# Design review: a minibinder against Helicobacter TsaE

The binder covers a patch of helices and adjoining loops on Helicobacter TsaE, the ATPase subunit of the tRNA threonylcarbamoyltransferase complex. The patch mixes hydrophobic and charged side chains with exposed backbone.

Target sequence: MQRIYNSIQAKDNLGEIIEFINLLQQKNSYTKTPINIILLKGQVGMGKSHLVHEYCKHKGIMSSSPTFAFLHEYGNEIFHYDLYLKNDEYAMIRLYESLANKGLHFVEWGSQELYLQLQRMGFSCVLLEILPTHDTNMRAYNFLV

Starting binder, 63 residues: GKIILSEEEKEKIREIVQDLKKAIENYPSDDPIRRGYIRALARIYRFLVEHGHYDLLKKLLKN

This is the structural model for those sequences.
Amino acid sequence: MQRIYNSIQAKDNLGEIIEFINLLQQKNSYTKTPINIILLKGQVGMGKSHLVHEYCKHKGIMSSSPTFAFLHEYGNEIFHYDLYLKNDEYAMIRLYESLANKGLHFVEWGSQELYLQLQRMGFSCVLLEILPTHDTNMRAYNFLV
Amino acid sequence: GKIILSEEEKEKIREIVQDLKKAIENYPSDDPIRRGYIRALARIYRFLVEHGHYDLLKKLLKN
Repeated sequence: MQRIYNSIQAKDNLGEIIEFINLLQQKNSYTKTPINIILLKGQVGMGKSHLVHEYCKHKGIMSSSPTFAFLHEYGNEIFHYDLYLKNDEYAMIRLYESLANKGLHFVEWGSQELYLQLQRMGFSCVLLEILPTHDTNMRAYNFLV
Repeated sequence: GKIILSEEEKEKIREIVQDLKKAIENYPSDDPIRRGYIRALARIYRFLVEHGHYDLLKKLLKN
């Protein structure tokens, strides 16, 4: 059963979500350990990639348009993965190896199952689910455990 | 060629994985030593995938 650490609703300005991601990377009162892996869960069009690019923009880090590549690295600090097309056993092991690198990792198409597996391996991660709200311009950003 | 593992070699791999998991628990999440142990663990799993030992890998991932 998943529990919500925090829920933030936002339209166009993702500053509050970005600030919370920064908070989680430090010693904080919401999680047992600092978090450096953000598993993004959401249907097509919920803005998973957009959040990553807005994060990079707020940090002054250049990011690129998505390609079909499994992994993008931005500024030697931010790693951006997309598991939509490549999620077989080989891809998942390569993911685990790369997640051991220092930095902030955003994994699109994350899941509760992946969250639990990463926890068993000793990674510090959170599941961030992006959901529609009753307002078509506003989405809910739920940080789950 | 794929490397075939005896049952004894599989048991040794289980023991190494268990030892790495214990070592990981001794370090905080932001410690470079912890990251190093996790990388070693992931590389053992890569070896198992590359050589077709999927049943062993699945058991190790569940624990």

All structures and outcomes here come from computation, and none from experiment. Each round mutates the parent sequence, meaning the best design so far.

## The target's loops and the binder's second helix

Round 1 combines S29E and R34K. The binder's loop residue Ser29 rests on target Thr33 and hydrogen-bonds to the Pro34 backbone, while Arg34, in binder helix 2, bonds to the target's Gly122 backbone. After these mutations, predicted affinity is lower. No reliable pose emerges, and either hydrogen bond may have suffered.

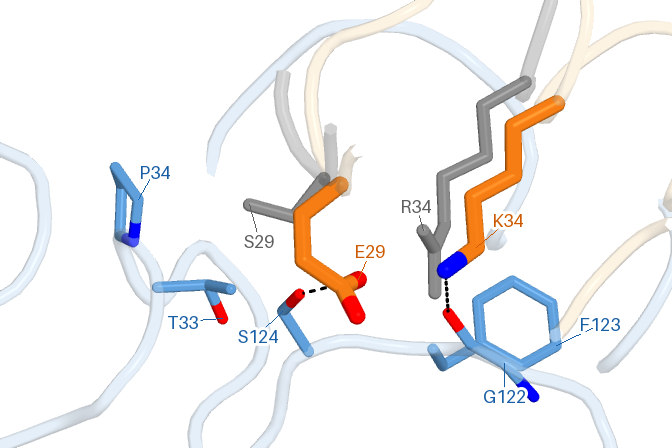
S29E and R34K near target Thr33, Pro34 and Gly122, with old side chains gray, new ones orange and target residues blue. Dashes in these pictures mark polar contacts in a single prediction; a bond that most other predictions lack is treated as absent in the text.

Round 2 makes R46E in helix 2, where Arg46 lies against target Ile93 and forms a salt bridge with Glu97. Predicted engagement wanes. The new contacts are uncertain, but the charge reversal plausibly replaces attraction to Glu97 with repulsion.

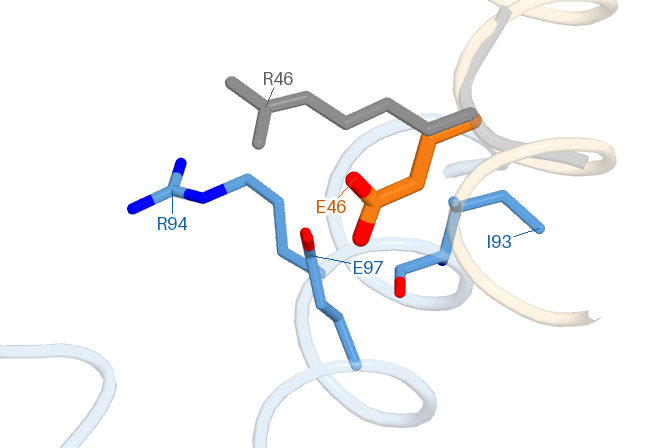
R46E, laid onto the parent's pose, near target Ile93, Arg94 and Glu97.

Round 3 pairs R35W and V49L in helix 2. Arg35 leans on target Lys102; Val49 touches target Tyr90 and Ile93, and its backbone hydrogen-bonds to Tyr90. Modelled engagement fades. Extra bulk may fit poorly at either site, though there is no dependable pose to check.

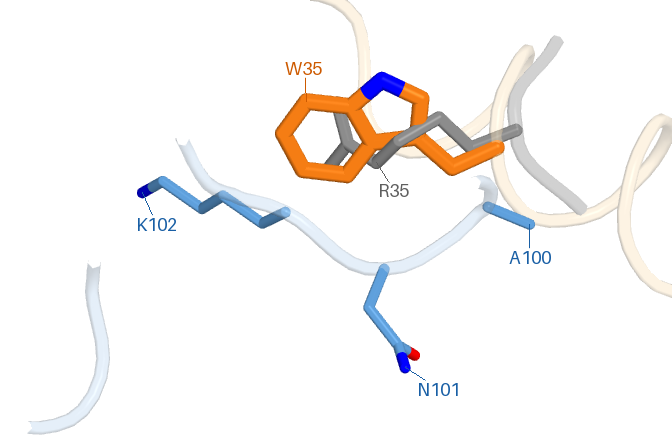
R35W beside target Ala100, Asn101 and Lys102.

Round 4 tries R34W, replacing the arginine that bonds to target Gly122. The variant is predicted to bind more weakly than the parent sequence. Its placement is unresolved, but a rigid indole probably cannot reach that backbone as arginine does.

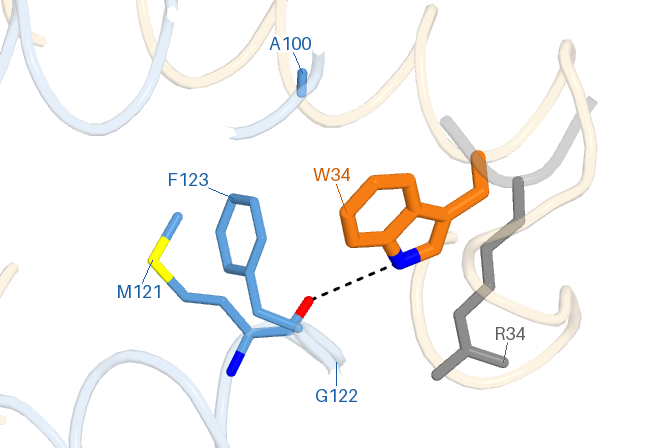
R34W near target Met121, Gly122 and Phe123.

Round 5 brings R35Y and A42H. Arg35 contacts target Lys102, and Ala42, also in helix 2, sits against target Tyr96 and Glu97. The pair reduces computed affinity and yields no convincing pose. Histidine may crowd its site, or losing Arg35 may be the cost.

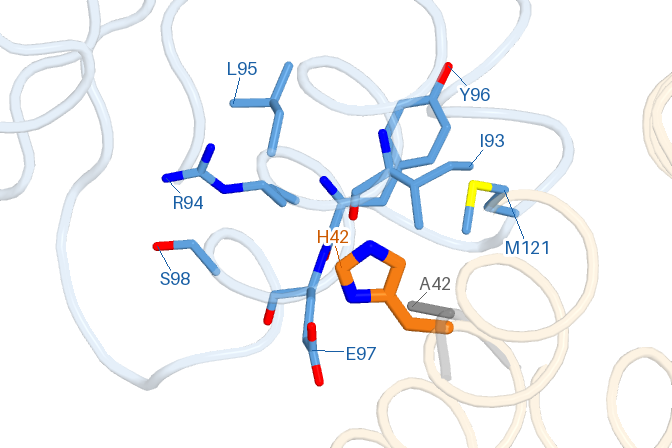
A42H, laid onto the parent's pose, near target Tyr96 and Glu97.

Round 6 puts I38Y in helix 2, where Ile38 nestles against target Gly122 and Phe123. This is expected to be a poorer binder than the parent sequence. The geometry is uncertain, but tyrosine may be too long or polar to sit so near the target's backbone.

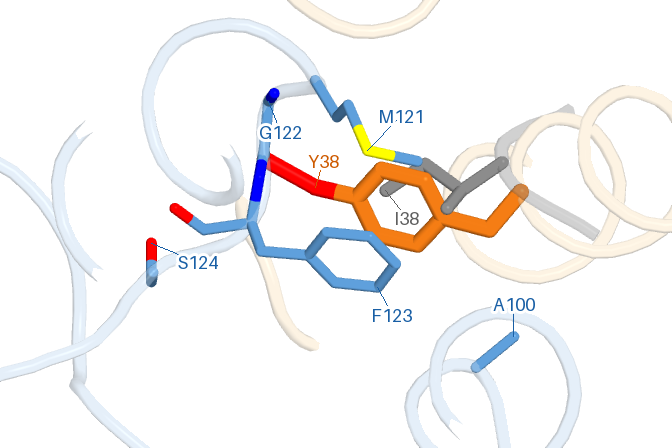
I38Y beside target Gly122 and Phe123.

Round 7 joins R43L and R46W in helix 2. Arg43 only grazes target Glu97, whereas Arg46 forms the salt bridge to it. Predicted affinity is lower afterward, with no settled pose. Losing the bridge is a likely cause, although the two mutations are not separated.

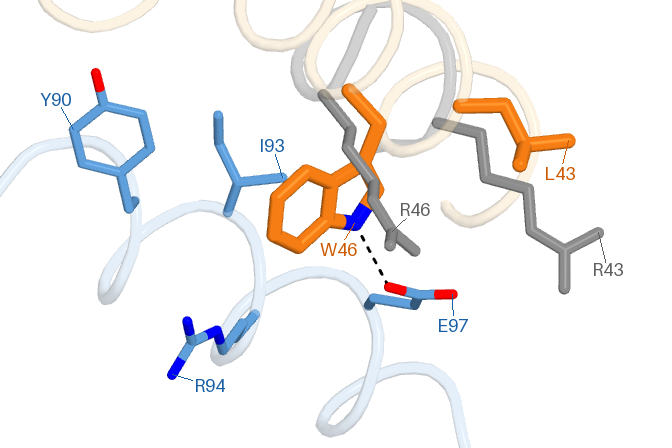
R43L and R46W near target Ile93, Arg94 and Glu97.

Round 8 tests R34H at the contact with target Gly122. Computed engagement weakens, and the variant cannot be placed reliably. With lysine and tryptophan also appearing in weaker variants, this hydrogen bond seems to depend on arginine's reach and guanidinium group.

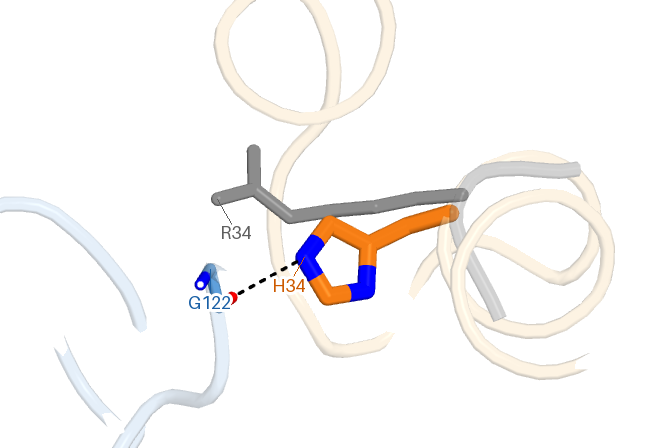
R34H beside target Gly122.

## The edges of the interface

Round 9 combines I38Y with K62E. Ile38 meets target Gly122 and Phe123, while Lys62, in binder helix 3, brushes target Gln117 and Arg120. Engagement is predicted to fade. No clear pose results, and the tyrosine, already unfavorable alone, could explain the decline.

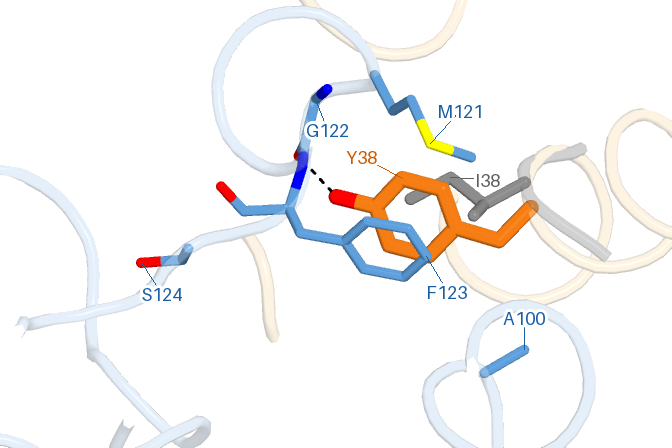
I38Y near target Met121, Gly122 and Phe123.

Round 10 makes S29L and L61M. Ser29 bonds to target Pro34; Leu61, in helix 3, touches target Gln117 and hydrogen-bonds through its backbone to Gln117 and Arg120. Modelled binding is weaker than for the parent sequence. The contacts are unresolved; losing serine's hydroxyl may matter, but methionine could contribute.

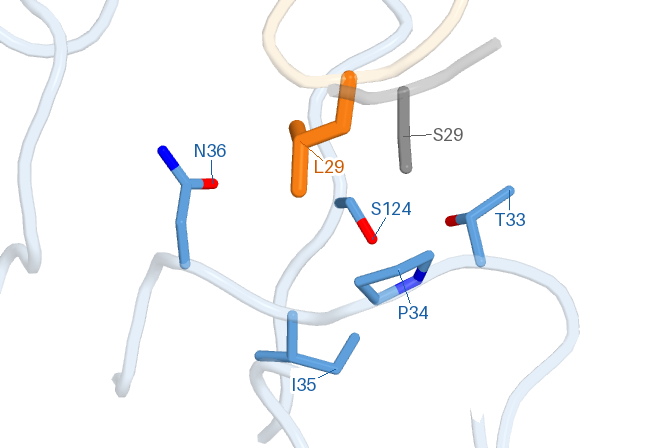
S29L near target Thr33 and Pro34.

Round 11 pairs I24E with R35K. Ile24, in binder helix 1, skims target Met121 and Gly122, and Arg35 lies along target Lys102. The mutations reduce predicted affinity. Without a trustworthy pose, both a charge in a nonpolar spot and lysine's shorter reach remain possible causes.

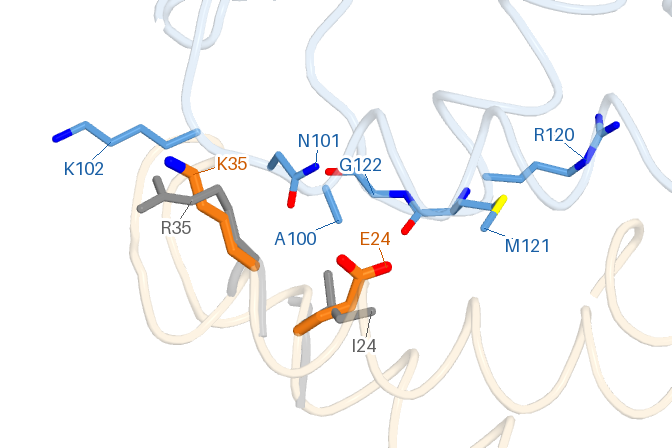
I24E and R35K, laid onto the parent's pose, near target Lys102, Met121 and Gly122.

## The middle of the second helix

Round 12 introduces A42T where alanine meets target Tyr96 and Glu97. The variant is expected to be a better binder and becomes the parent sequence. Thr42 keeps both partners, while binder Ile38 loses its contact with target Gly122. A slightly larger, branched side chain probably fills the space more fully.

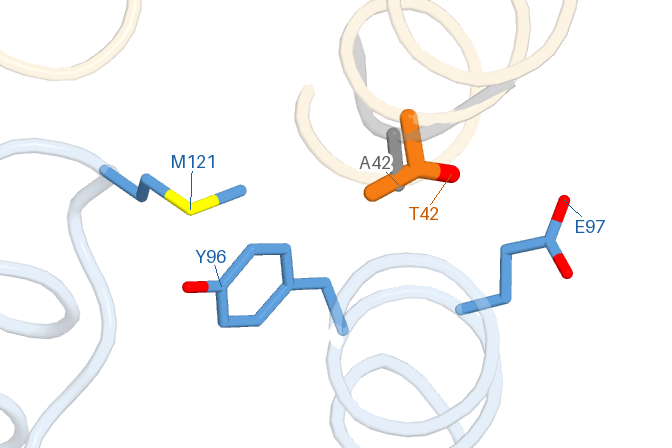
A42T near target Tyr96, Glu97 and Met121.

Round 13 tries R46F, replacing the arginine that lies on target Ile93 and pairs with Glu97. Predicted affinity is far lower, and no credible pose is found. Glutamate, tryptophan and phenylalanine all lack the positive charge, which points to the salt bridge.

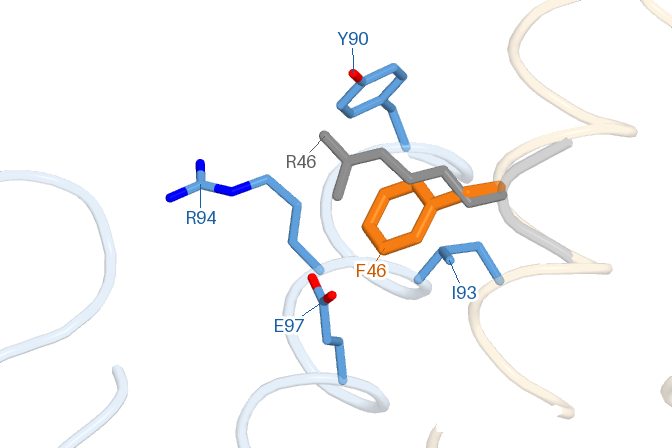
R46F near target Tyr90, Ile93 and Glu97.

Round 14 combines L41I in helix 2 with N63E at the binder's C terminus. Leu41 now only grazes target Met121, as Asn63 does target Arg120. Predicted engagement intensifies greatly, and both mutations are carried forward.

The new side chains remain marginal contacts, and the changes appear elsewhere. Binder Ser29 gains a hydrogen bond to target Thr33, Ile38 regains target Gly122, and Leu61 reaches target Tyr96. The backbone bonds from Val49 to target Tyr90 and from Leu61 to target Gln117 disappear. Isoleucine may reseat the helix, or glutamate may attract Arg120, but the contacts do not explain so large a gain.

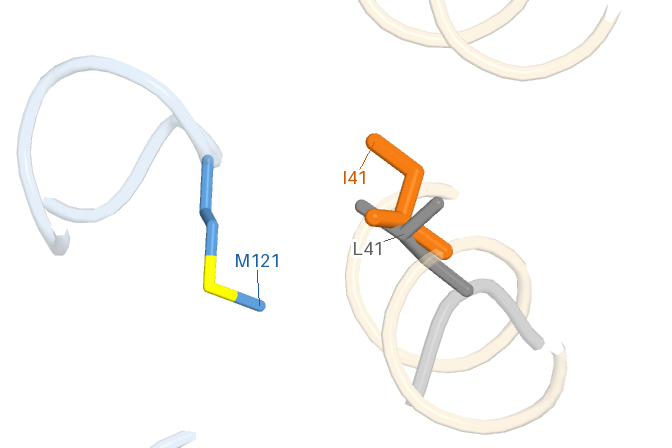
L41I beside target Met121.

## The flanking loop and the third helix

Round 15 makes S29D and E50D. Ser29 hydrogen-bonds to target Thr33 and the Pro34 backbone, while Glu50, in helix 2, lightly touches target Tyr90. Modelled engagement fades sharply, leaving no dependable pose. Like glutamate and leucine, aspartate lacks serine's hydroxyl donor, a plausible cause, though each was tested alongside another mutation.

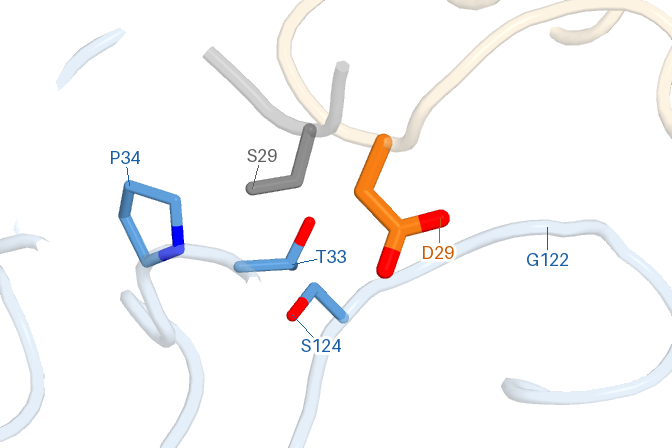
S29D near target Thr33 and Pro34.

Round 16 pairs T42I with L61Y. Thr42 sits against target Tyr96 and Glu97; Leu61 touches Tyr96 and bonds through its backbone to target Arg120. The variant is predicted to bind more tightly and becomes the parent sequence.

Both positions keep those contacts. Tyr61 adds hydrogen bonds to target Glu89 and Tyr96 and rests against Gln117. A ring tipped with a hydroxyl seems well suited to this partly aromatic, partly polar site, although Ile42 may contribute through added nonpolar surface.

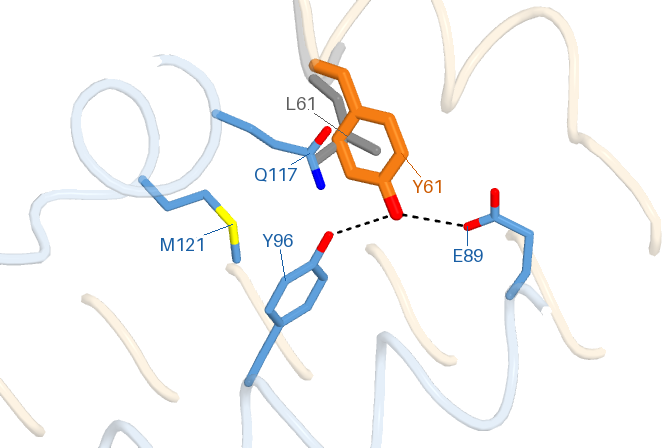
L61Y among target Glu89, Tyr96, Gln117 and Met121.

Round 17 tests Y61W and E63D. Tyr61 hydrogen-bonds to target Glu89 and Tyr96, and Glu63 just reaches target Arg120. The pair greatly reduces computed affinity. Trp61 lies against target Glu89, Met92 and Tyr96, but the position loses its hydrogen bonds and its Gln117 contact.

Packing shifts elsewhere too: binder Ile42 gains target Met121 and binder Tyr45 gains Ile93 and Tyr96, while binder Ile24 and Val49 lose target Gly122 and Glu89, respectively. The new packing apparently cannot replace the hydrogen bonds, though the shorter Asp63 may share the blame.

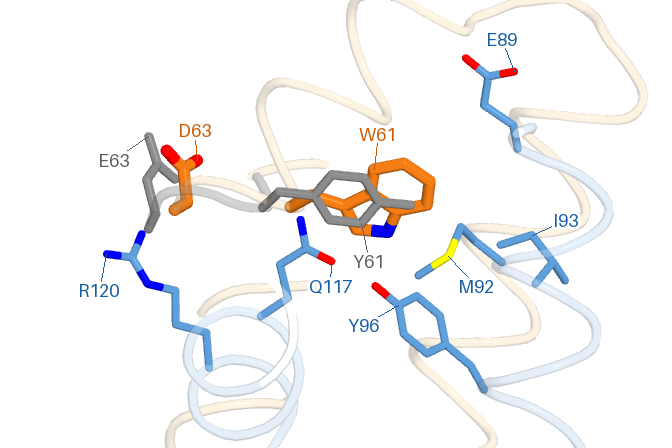
Y61W and E63D near target Glu89, Met92, Tyr96 and Arg120.

Round 18 places K59E in helix 3, where Lys59 has no lasting contact with the target. The variant is expected to be a poorer binder than the parent sequence. Glu59 makes no stable contact either, but binder Tyr61 loses its hydrogen bond to target Tyr96. The charge reversal may act indirectly, by shifting the helix.

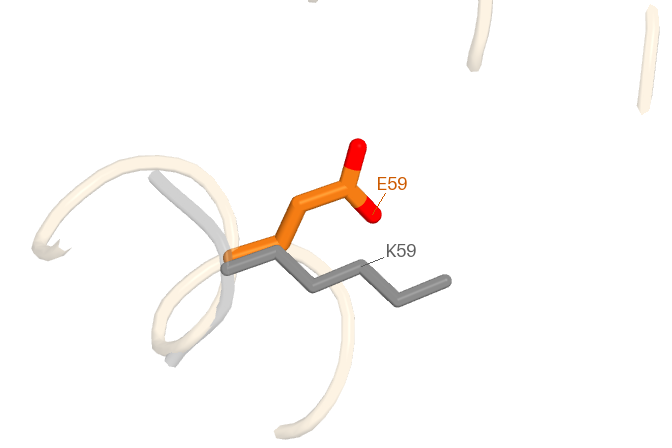
K59E, with no target residue close enough to be drawn.

## The whole interface

The best design comes from round 16 and carries L41I, A42I, L61Y and N63E. It has a confidently modelled interface and is predicted to bind far better than the start.

Final sequence: GKIILSEEEKEKIREIVQDLKKAIENYPSDDPIRRGYIRAIIRIYRFLVEHGHYDLLKKLYKE

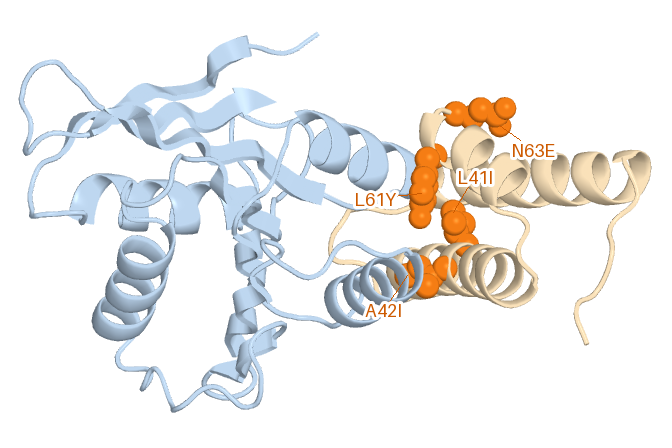
The final complex, with the target pale blue, the binder pale orange and side chains that differ from the start as orange spheres.

The predictions favor a second helix with arginine at 34 for the target's Gly122 backbone and at 46 for the salt bridge to target Glu97. Between them, they favor compact, branched side chains: isoleucine at 38 against target Gly122 and Phe123, and threonine or isoleucine at 42 against target Tyr96 and Glu97. Binder Arg39, Tyr45 and Tyr54 contact target Ala100, Met121 and Glu89, respectively, but remain untested.

On evidence from paired mutations, the predictions also favor tyrosine at 61 for hydrogen bonds to target Glu89 and Tyr96, serine at 29 for target Thr33 and Pro34, and keeping binder Arg35 and Val49. Ile41 and Glu63 are best retained together. The predictions disfavor replacing Arg34 or Arg46, putting tyrosine at 38, and reversing the charge at 59, even though that position has no steady contact with the target.